Client: The target is a ubiquitin-like domain-containing protein from Agaricomycetidae.

Target sequence: MSQDEEDVKPKLNLTINYEGQTITVKVRANTSFTKIFQAAEKKFGKEPGTFKFRAEDQRLRPEQTPAEVGLEDGDQIDAYLEQLGGAL

Starting antibody Fv: VH: QVQLVQSGAEVKKPGASVKVSCKASGYISELYIVNWMRQAPGQGLEWMGWIIPKGNATKYADKFQGRVTFTLDTSISTAYMELSRLRSDDTAVYYCARLLIVRNVLAYWGQGTLVTVSS VL: DVVMTQSPLSLPVTLGQPASISCRSSQSLVNDYGSSILHWYLQKPGQSPQLLIYKASKRASGVPDRFSGSGSGTDFTLKISRVEAEDVGVYYCMQSLQLPYTFGQGTKLEIK

Computed backbone of the complex, before any changes:
């Protein structure tokens, strides 16, 4: 069964932190961040697109994957709200 | 874990070309930013450049521009470095390494490929 | 190009004693977020380089805590609190803030 083959592939535990509150998502390294961000926004009660996400100094884009940006098991993603107001 | 496995040692004459392979294995079959370095015998490390699978973008260190070509075969998770018009001072161990974007660091290195250029 | 200068180039150490390696860059290695993009590697005899410290002070996974990094900007230090036999090899600092990436000349650590 294709389900059994998926279960053999390794998954990462990624911690998503918002203002000191954390959730853990278990995902394949090639899972798009689109899906990961949506899960985080839902869990923290935010509308889609509300959060921005960063790991260390790297802003994460939805079309990227954990593998692409080099996230490993146990790594943390920081969620934060978009800064309001700008000169423009 | 990601493991990078390189092709075996090569002996070449001046003026020839060499093509070194670097295959990614482990639970991630995709190649991302792959960097190439070399280390002449008893010397330090020298960056040669990189290749990014998305957009097939390459960057070559100025010293190697015009002599080195990086390519990918994503179907077999393999990166290649070809160095042409070899000289004796190209004798070195050649390494591939993967850049982890979030950490901005070359974290995983291949085992190295000795290329010897002699008459 | 950013020039990376290590000292000393040769470092004989008695087992169990501390060791310290300096790395200086010709330009600031601080990125727009305040991180210093300076890394330390150990190349054991006959092996490829292995990452010890990234971004000046962050220990890579599996690296013993007797290894520590410090410094910012242009001056960096790698310390080994208690040298063990398995620490023998050549230590390199490396910057990846700017292309081309550049390495220090290496520091050969040997047991006396």
């Amino acid at each position: 069964m294709s389900q059994d083959e998926e279960d053999v592939k390794p998954k990462l535990n990624l911690t998503i932190n918002y203002e000191g509150q954390t959730i853990t998502v278990k995902v394949r390294a090639n899972t798009s961040f689109t899906k990961i961000f949506q899960a985080a926004e839902k869990k923290f009660g935010k509308e889609p697109g509300t959060f921005k996400f960063r790991a260390e100094d790297q802003r994460l884009r939805p079309e990227q994957t954990p593998a692409e940006v080099g996230l490993e098991d146990g790594d943390q993603i920081d969620a934060y709200l978009e800064q309001l107001g700008g000169a423009l | 874990q990601v493991q990078l496995v390189q092709s075996g040692a090569e002996v070449k004459k001046p003026g020839a070309s060499v093509k070194v392979s670097c295959k990614a294995s482990g639970y991630i079959s995709e190649l991302y930013i792959v960097n190439w370095m070399r280390q002449a015998p008893g010397q330090g490390l020298e960056w040669m450049g990189w290749i990014i699978p998305k957009g097939n973008a390459t960057k070559y260190a100025d010293k190697f521009q015009g002599r080195v070509t990086f390519t990918l075969d994503t179907s077999i998770s393999t990166a290649y470095m070809e160095l042409s018009r070899l000289r004796s001072d190209d004798t070195a161990v050649y390494y591939c390494a993967r850049l982890l974007i979030v950490r901005n660091v070359l974290a995983y290195w291949g085992q190295g490929t000795l290329v010897t250029v002699s008459s | 190009d950013v020039v990376m200068t290590q000292s000393p180039l040769s470092l004989p150490v008695t087992l169990g004693q501390p060791a310290s390696i300096s790395c200086r860059s010709s330009q600031s290695l601080v990125n727009d977020y305040g991180s210093s993009i300076l890394h330390w590697y150990l190349q054991k005899p006959g092996q490829s380089p292995q990452l010890l410290i990234y971004k000046a002070s962050k220990r890579a996974s599996g690296v013993p805590d007797r290894f520590s990094g410090s410094g910012s900007g242009t001056d960096f230090t790698l310390k080994i609190s208690r040298v063990e036999a398995e620490d023998v090899g050549v230590y390199y600092c490396m910057q990846s803030l700017q292309l081309p990436y550049t390495f220090g000349q290496g520091t050969k650590l040997e047991i006396k």

Consultant: Every structure here, and the effect of every change, is inferred from computer predictions rather than measured.

Client: With each chain numbered sequentially, the first mutant carries VH Y27I, Y32W and R103Q, plus VL Y54F. VH Y27 touches target P10 and A29, and VH Y32 target A67 and E68. VH R103 bonds to target G70, E72 and D75, and VL Y54 to target E56. Does this strengthen, weaken or preserve predicted binding?

Consultant: Weakens it greatly, by this estimate. No reliable pose emerges. Removing partners for the target's acidic residues may hurt, but the four changes cannot be separated.

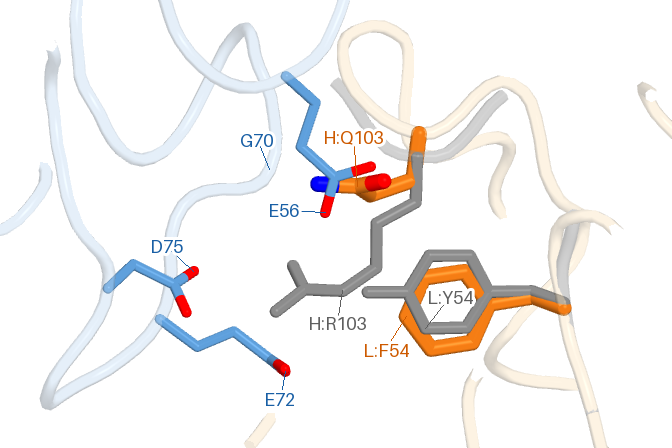
VH R103Q and VL Y54F are overlaid on the earlier pose, with old side chains gray, new ones orange, and target E56, G70, E72 and D75 blue. Only one of the repeated predictions is pictured each time, with dashes for its possible hydrogen bonds; the text follows the consensus of the predictions, so the two can differ.

Client: VH Y27M replaces the ring against target P10 and A29, while VH I101L alters a residue touching target Q58 and V69. Is affinity predicted to rise or fall?

Consultant: Neither, so the starting design stays. Methionine touches target P10 and L12. Leucine keeps isoleucine's contacts, including a backbone hydrogen bond to target V69, which probably explains why it is tolerated.

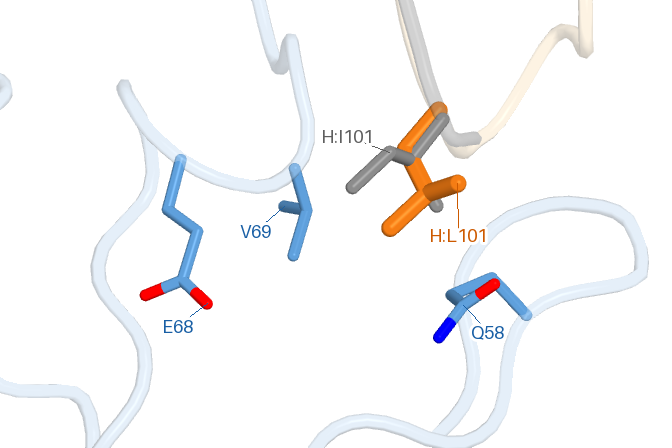
VH I101L is shown with target Q58, E68 and V69.

Client: Take VH Y27L, R98Y and V102L with VL Y54W. VH Y27 meets target P10 and A29, VH R98 bonds to target A67's backbone, VH V102 nestles among target A55, E56, Q58, V69 and L71, and VL Y54 bonds to target E56. Is the binder expected to attach better?

Consultant: No, it is predicted to attach far less well, with no dependable pose. Crowding at VH 102 or VL 54 is possible, but unproven.

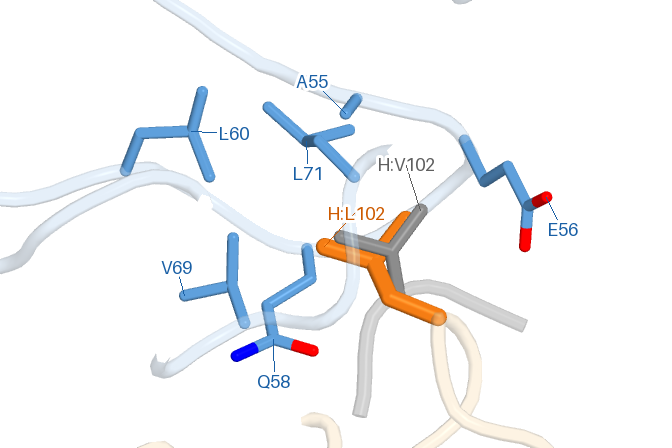
VH V102L appears among target A55, E56, Q58, L60, V69 and L71.

Client: VH R103 bonds to target G70's backbone and forms salt bridges with E72 and D75; VL Y33 rests against target D57. Do VH R103K and VL Y33F give a stronger predicted binder?

Consultant: Yes, stronger in the prediction, and this becomes the best design so far. Lysine keeps both salt bridges, loses the G70 bond and takes over contact with target E56 from VH V102. Phenylalanine still meets target D57, suggesting the hydroxyl is dispensable. Either change could supply the gain.

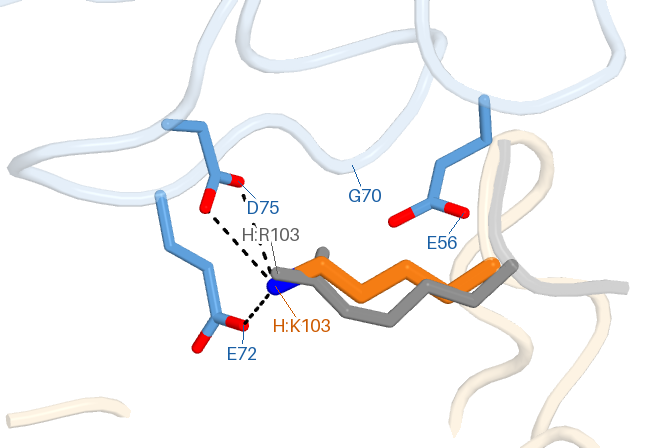
VH R103K is shown with target E56, G70, E72 and D75.

Client: On that design, VH I101H alters the residue against target Q58 and V69, and VL Y54M replaces a hydrogen-bond partner of target E56. What is the estimated effect on binding?

Consultant: It weakens, by this estimate. Histidine keeps the backbone bond to target V69 but loses Q58, and methionine finds no lasting contact. Both losses could contribute.

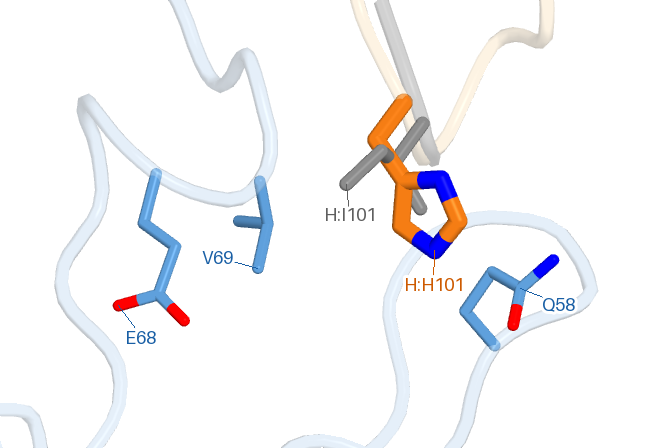
VH I101H appears beside target Q58, E68 and V69.

Client: VH S29 grazes target E6, and VH L100 lies against target G70 and E72. Do VH S29G and L100I gain or lose modelled affinity?

Consultant: They lose a great deal in the model. Glycine makes no stable contact, and isoleucine only brushes target V69 and G70. VH K103 loses target D75, and VL Y54 its bond to target E56. Branching nearer the backbone may displace CDR-H3, though glycine could also loosen CDR-H1.

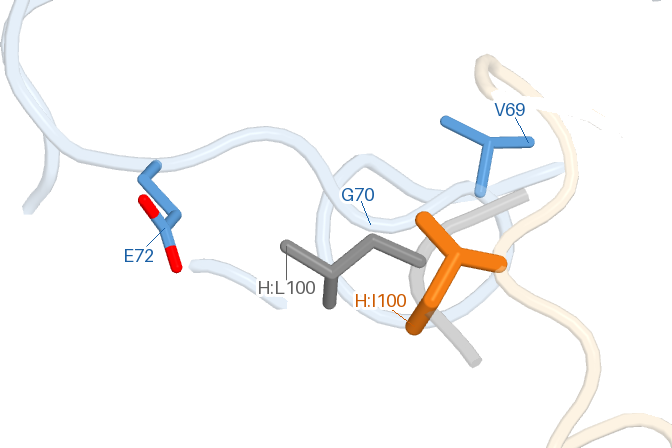
VH L100I is shown with target V69, G70 and E72.

Client: VH K103 pairs with target E72 and D75, and VL K55 with target E56 and D57. After VH K103E and VL K55R, is predicted attachment better?

Consultant: No, it is predicted to be far poorer, and the pose is uncertain. Arginine preserves its position's charge, so the likelier cause is glutamate being repelled by the target's acidic patch.

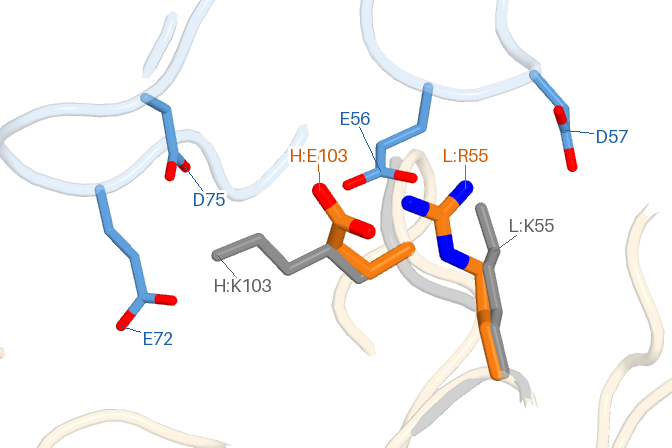
VH K103E and VL K55R are overlaid on the earlier pose near target E56, D57, E72 and D75.

Client: Consider VH K54Y, R98L, I101L and V102H. The lysine pairs with target E68, the arginine bonds to target A67, and the other two form backbone bonds with target V69. Is this a stronger computed binder?

Consultant: No, much weaker as computed. Tyrosine only skims target E68, VH L98 loses contact, and VH L101 keeps its backbone bond. Histidine adds bonds to target D57 and D75, while VH K103 trades its bridge with target E72 for E56. The new bonds apparently cannot offset the losses.

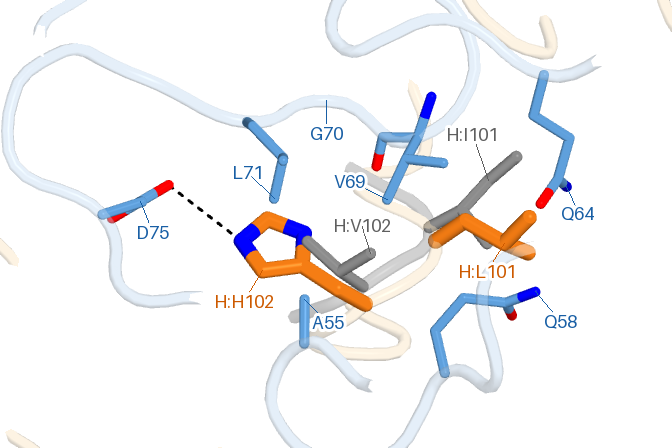
VH V102H and I101L appear with target A55, Q58, V69, G70, L71 and D75.

Client: VH I33N, I52V and P53R, with VL L97F, all replace residues lacking steady target contact. Is binding estimated to strengthen, weaken or hold?

Consultant: It strengthens, by this estimate, and all four join the best design so far. None gains a steady contact, but VH Y27 leaves target P10, meets A67 and bonds to L71's backbone. The loops may settle differently, though the contacts don't reveal which change matters.

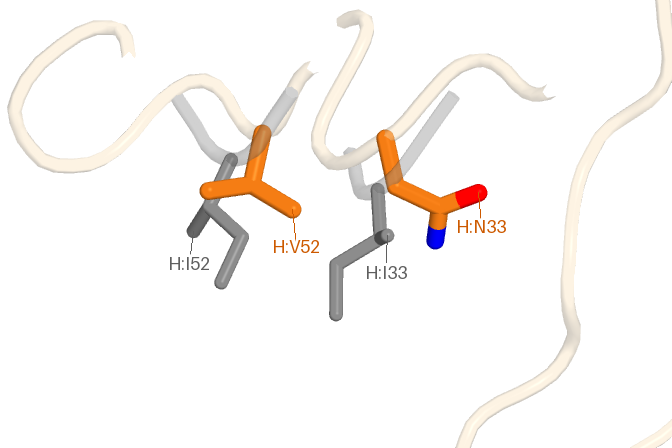
VH I33N and I52V are shown with no target residue close enough to draw.

Client: Next come VH N33Y, L100K, I101L and K103R. The asparagine has no regular partner; the leucine touches target G70 and E72, the isoleucine target V69, and the lysine target E56, E72 and D75. Does predicted affinity rise or fall?

Consultant: It falls sharply in the prediction. VH Y33 grazes target E68, and VH L101 adds target Q58. VH K100 pairs with target E72, while VH R103 bridges to target E56 instead of E72 and D75. VH Y27 also loses its bond to target L71. The added charge may disrupt the existing pairings.

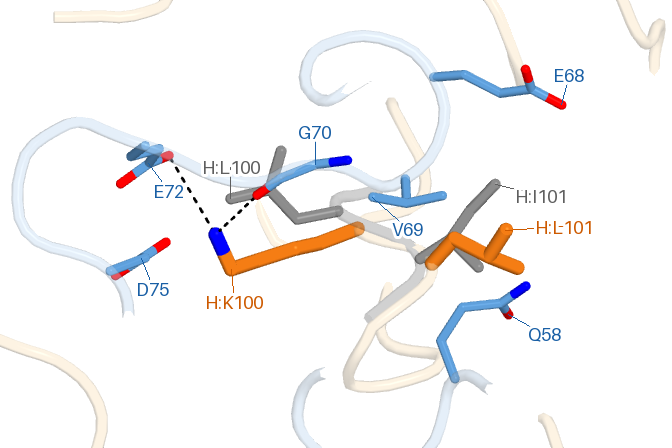
VH I101L and L100K appear with target Q58, V69, G70, E72 and D75.

Client: VH V102 sits among target A55, Q58, V69 and L71, and VH K103 bridges target E72 and D75. Would VH V102W with K103R be expected to attach better?

Consultant: No, far less well, the model suggests. Tryptophan reaches additional target residues, E56, G70 and D75, and arginine pairs with E56 and D75. But VH 100 and 103 both lose target E72, and VL K58 loses its bridge to target E56. The bulky ring may gain contacts at its neighbours' expense.

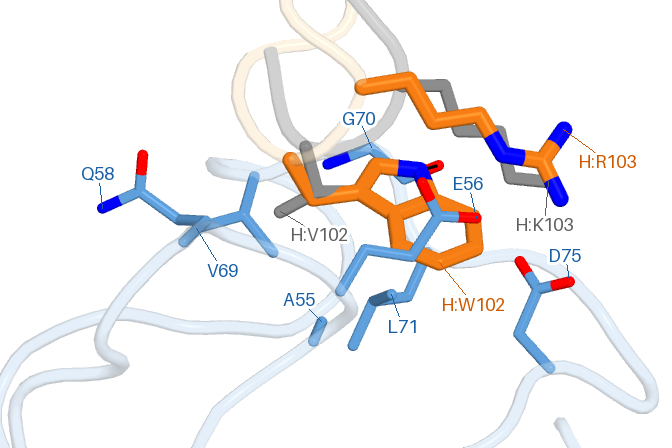
VH V102W and K103R are shown with target A55, E56, Q58, V69, L71 and D75.

Client: VH Y27 now touches target A29, A67 and G70 and bonds to L71; VL F33 touches target D57. Do VH Y27G and VL F33M make a stronger predicted binder?

Consultant: No, a weaker one by prediction. Glycine barely reaches target K9 and P10, whereas methionine keeps target D57 and adds R54. Losing tyrosine's ring and hydroxyl seems the likelier cause, although that change isn't isolated.

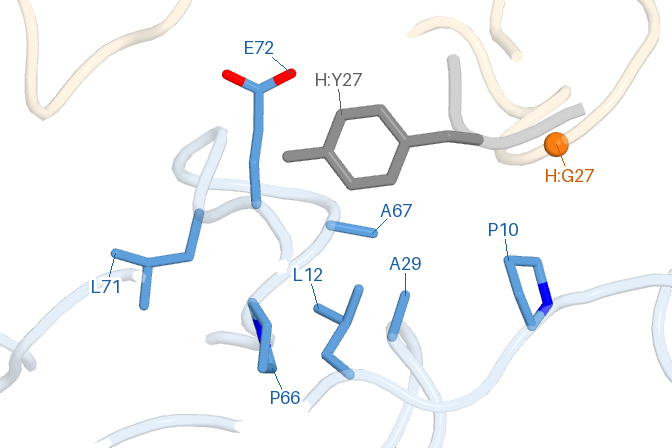
VH Y27G appears with target P10, A29, A67 and L71.

Client: What about VH V34I, L100K, I101L and K103H? The valine has no lasting contact; the others respectively meet target G70 and E72, V69, and E56, E72 and D75. How does estimated binding respond?

Consultant: It weakens greatly, by this estimate. VH I34 stays unengaged, and VH L101 holds target V69. VH K100 again pairs with target E72, but histidine, usually uncharged, loses both salt bridges, and VL Y54 loses its bond to target E56. The new pairing probably cannot replace these.

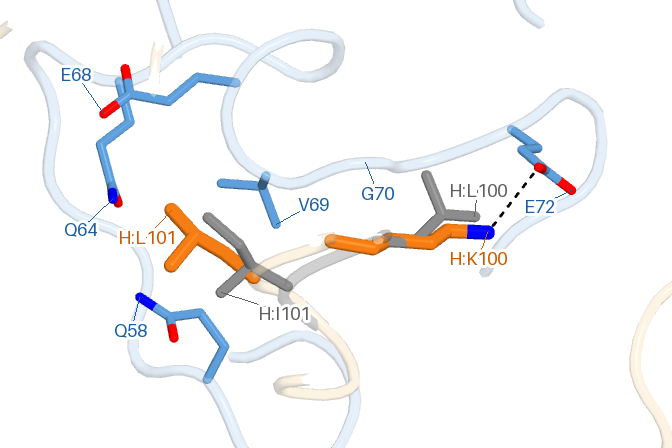
VH I101L and L100K are shown with target Q58, V69, G70 and E72.

Client: Neither VH I28 nor VL L99 consistently touches the target at this point. Do VH I28L and VL L99E gain or lose predicted affinity?

Consultant: They gain predicted affinity, and both enter the best design so far. Neither new residue makes steady contact. Elsewhere, VH E30 gains a salt bridge to target K9, VH K103 leaves target E56, and VH K54 approaches the like-charged target R61. A shift in CDR-H1 might explain the net benefit.

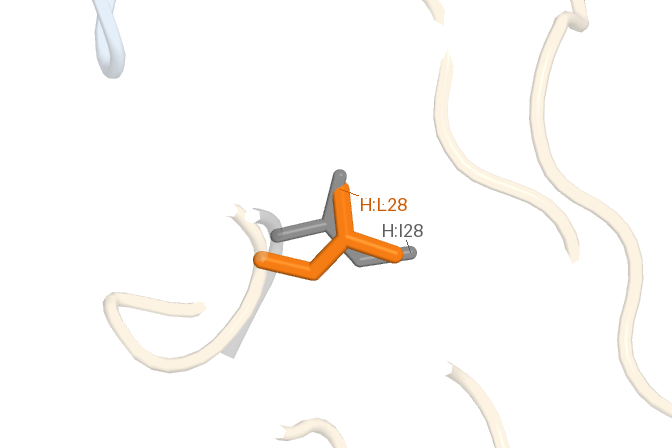
VH I28L is shown with no target residue within drawing range.

Client: VH S29, I101 and Y108 hydrogen-bond to target K9, V69 and E72 respectively, and VL Y54 to target E56. After VH S29V, I101T and Y108R with VL Y54R, is modelled attachment better?

Consultant: No, modelled attachment is much worse. Valine scarcely meets target K9, threonine keeps target V69, and the arginines form salt bridges with target E72 and E56. Yet VH Y27 loses target A67, G70 and L71. Extra charge pairing seemingly fails to compensate for a disturbed CDR-H1.

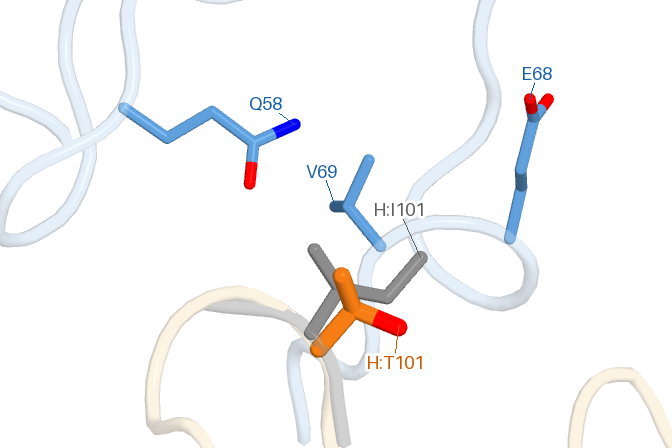
VH I101T appears beside target Q58, E68 and V69.

Client: VH V34 has no steady partner, and VH I101 holds target V69. Is the VH V34I and I101L mutant predicted to be stronger?

Consultant: No, it is predicted to bind about as well, so neither change is kept. VH I34 remains unengaged, while leucine keeps the backbone bond and adds target Q58. Either aliphatic side chain seems adequate at VH 101.

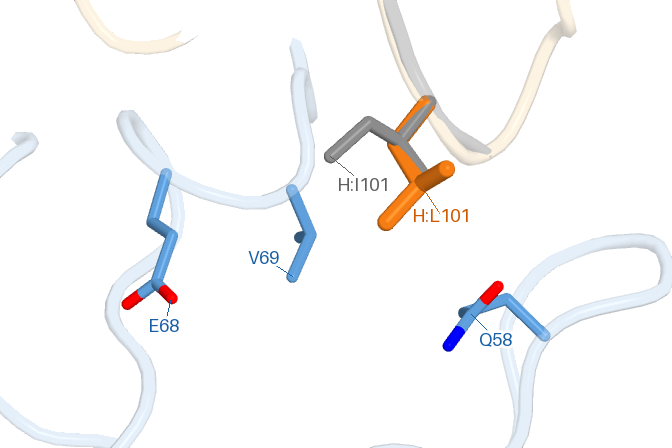
VH I101L is drawn with target Q58, E68 and V69.

Client: Which design is best overall, and what does this target want?

Consultant: The best carries VH I28L, I33N, I52V, P53R and R103K with VL Y33F, L97F and L99E. It is predicted to bind far better than the start, with a confidently modelled interface.

Final design: VH: QVQLVQSGAEVKKPGASVKVSCKASGYLSELYNVNWMRQAPGQGLEWMGWIVRKGNATKYADKFQGRVTFTLDTSISTAYMELSRLRSDDTAVYYCARLLIVKNVLAYWGQGTLVTVSS VL: DVVMTQSPLSLPVTLGQPASISCRSSQSLVNDFGSSILHWYLQKPGQSPQLLIYKASKRASGVPDRFSGSGSGTDFTLKISRVEAEDVGVYYCMQSFQEPYTFGQGTKLEIK

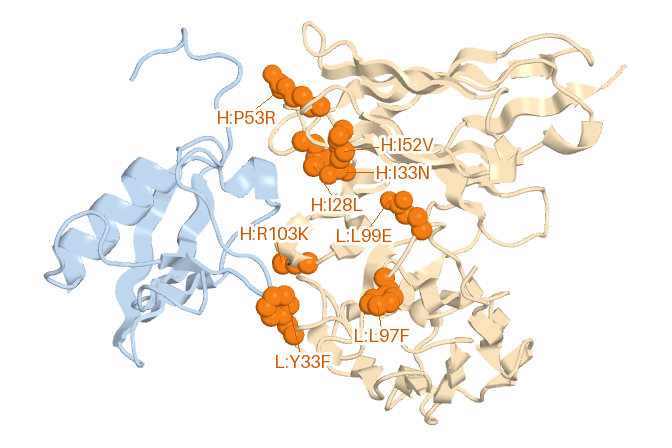
The whole complex shows the target pale blue, the binder pale orange and the changed side chains as orange spheres.

Consultant: The predictions favor a compact, aliphatic CDR-H3 core: leucine at VH 100 against target G70 and E72, isoleucine or leucine at VH 101, and valine at VH 102, the latter two positions bonding backbone to backbone with target V69.

Around it, they favor well-placed partners for the target's acids. VH K103 pairs with target E72 and D75, and VH Y108 bonds to E72. VL Y54, K55 and K58 engage target E56, while VL N31, F33, S35 and K55 surround target D57. VH Y27 and R98 bond to the target's backbone, and VH S29 and E30 hold target K9. Changes outside the contact surface can also help, apparently indirectly.

The predictions disfavor mutants that remove or reverse the charge at VH 103, enlarge VH 102, put lysine or isoleucine at VH 100, or replace VL Y54. Each of those changes comes bundled with others, so individual blame is uncertain, but added contacts repeatedly fail to make up for established ones that are lost.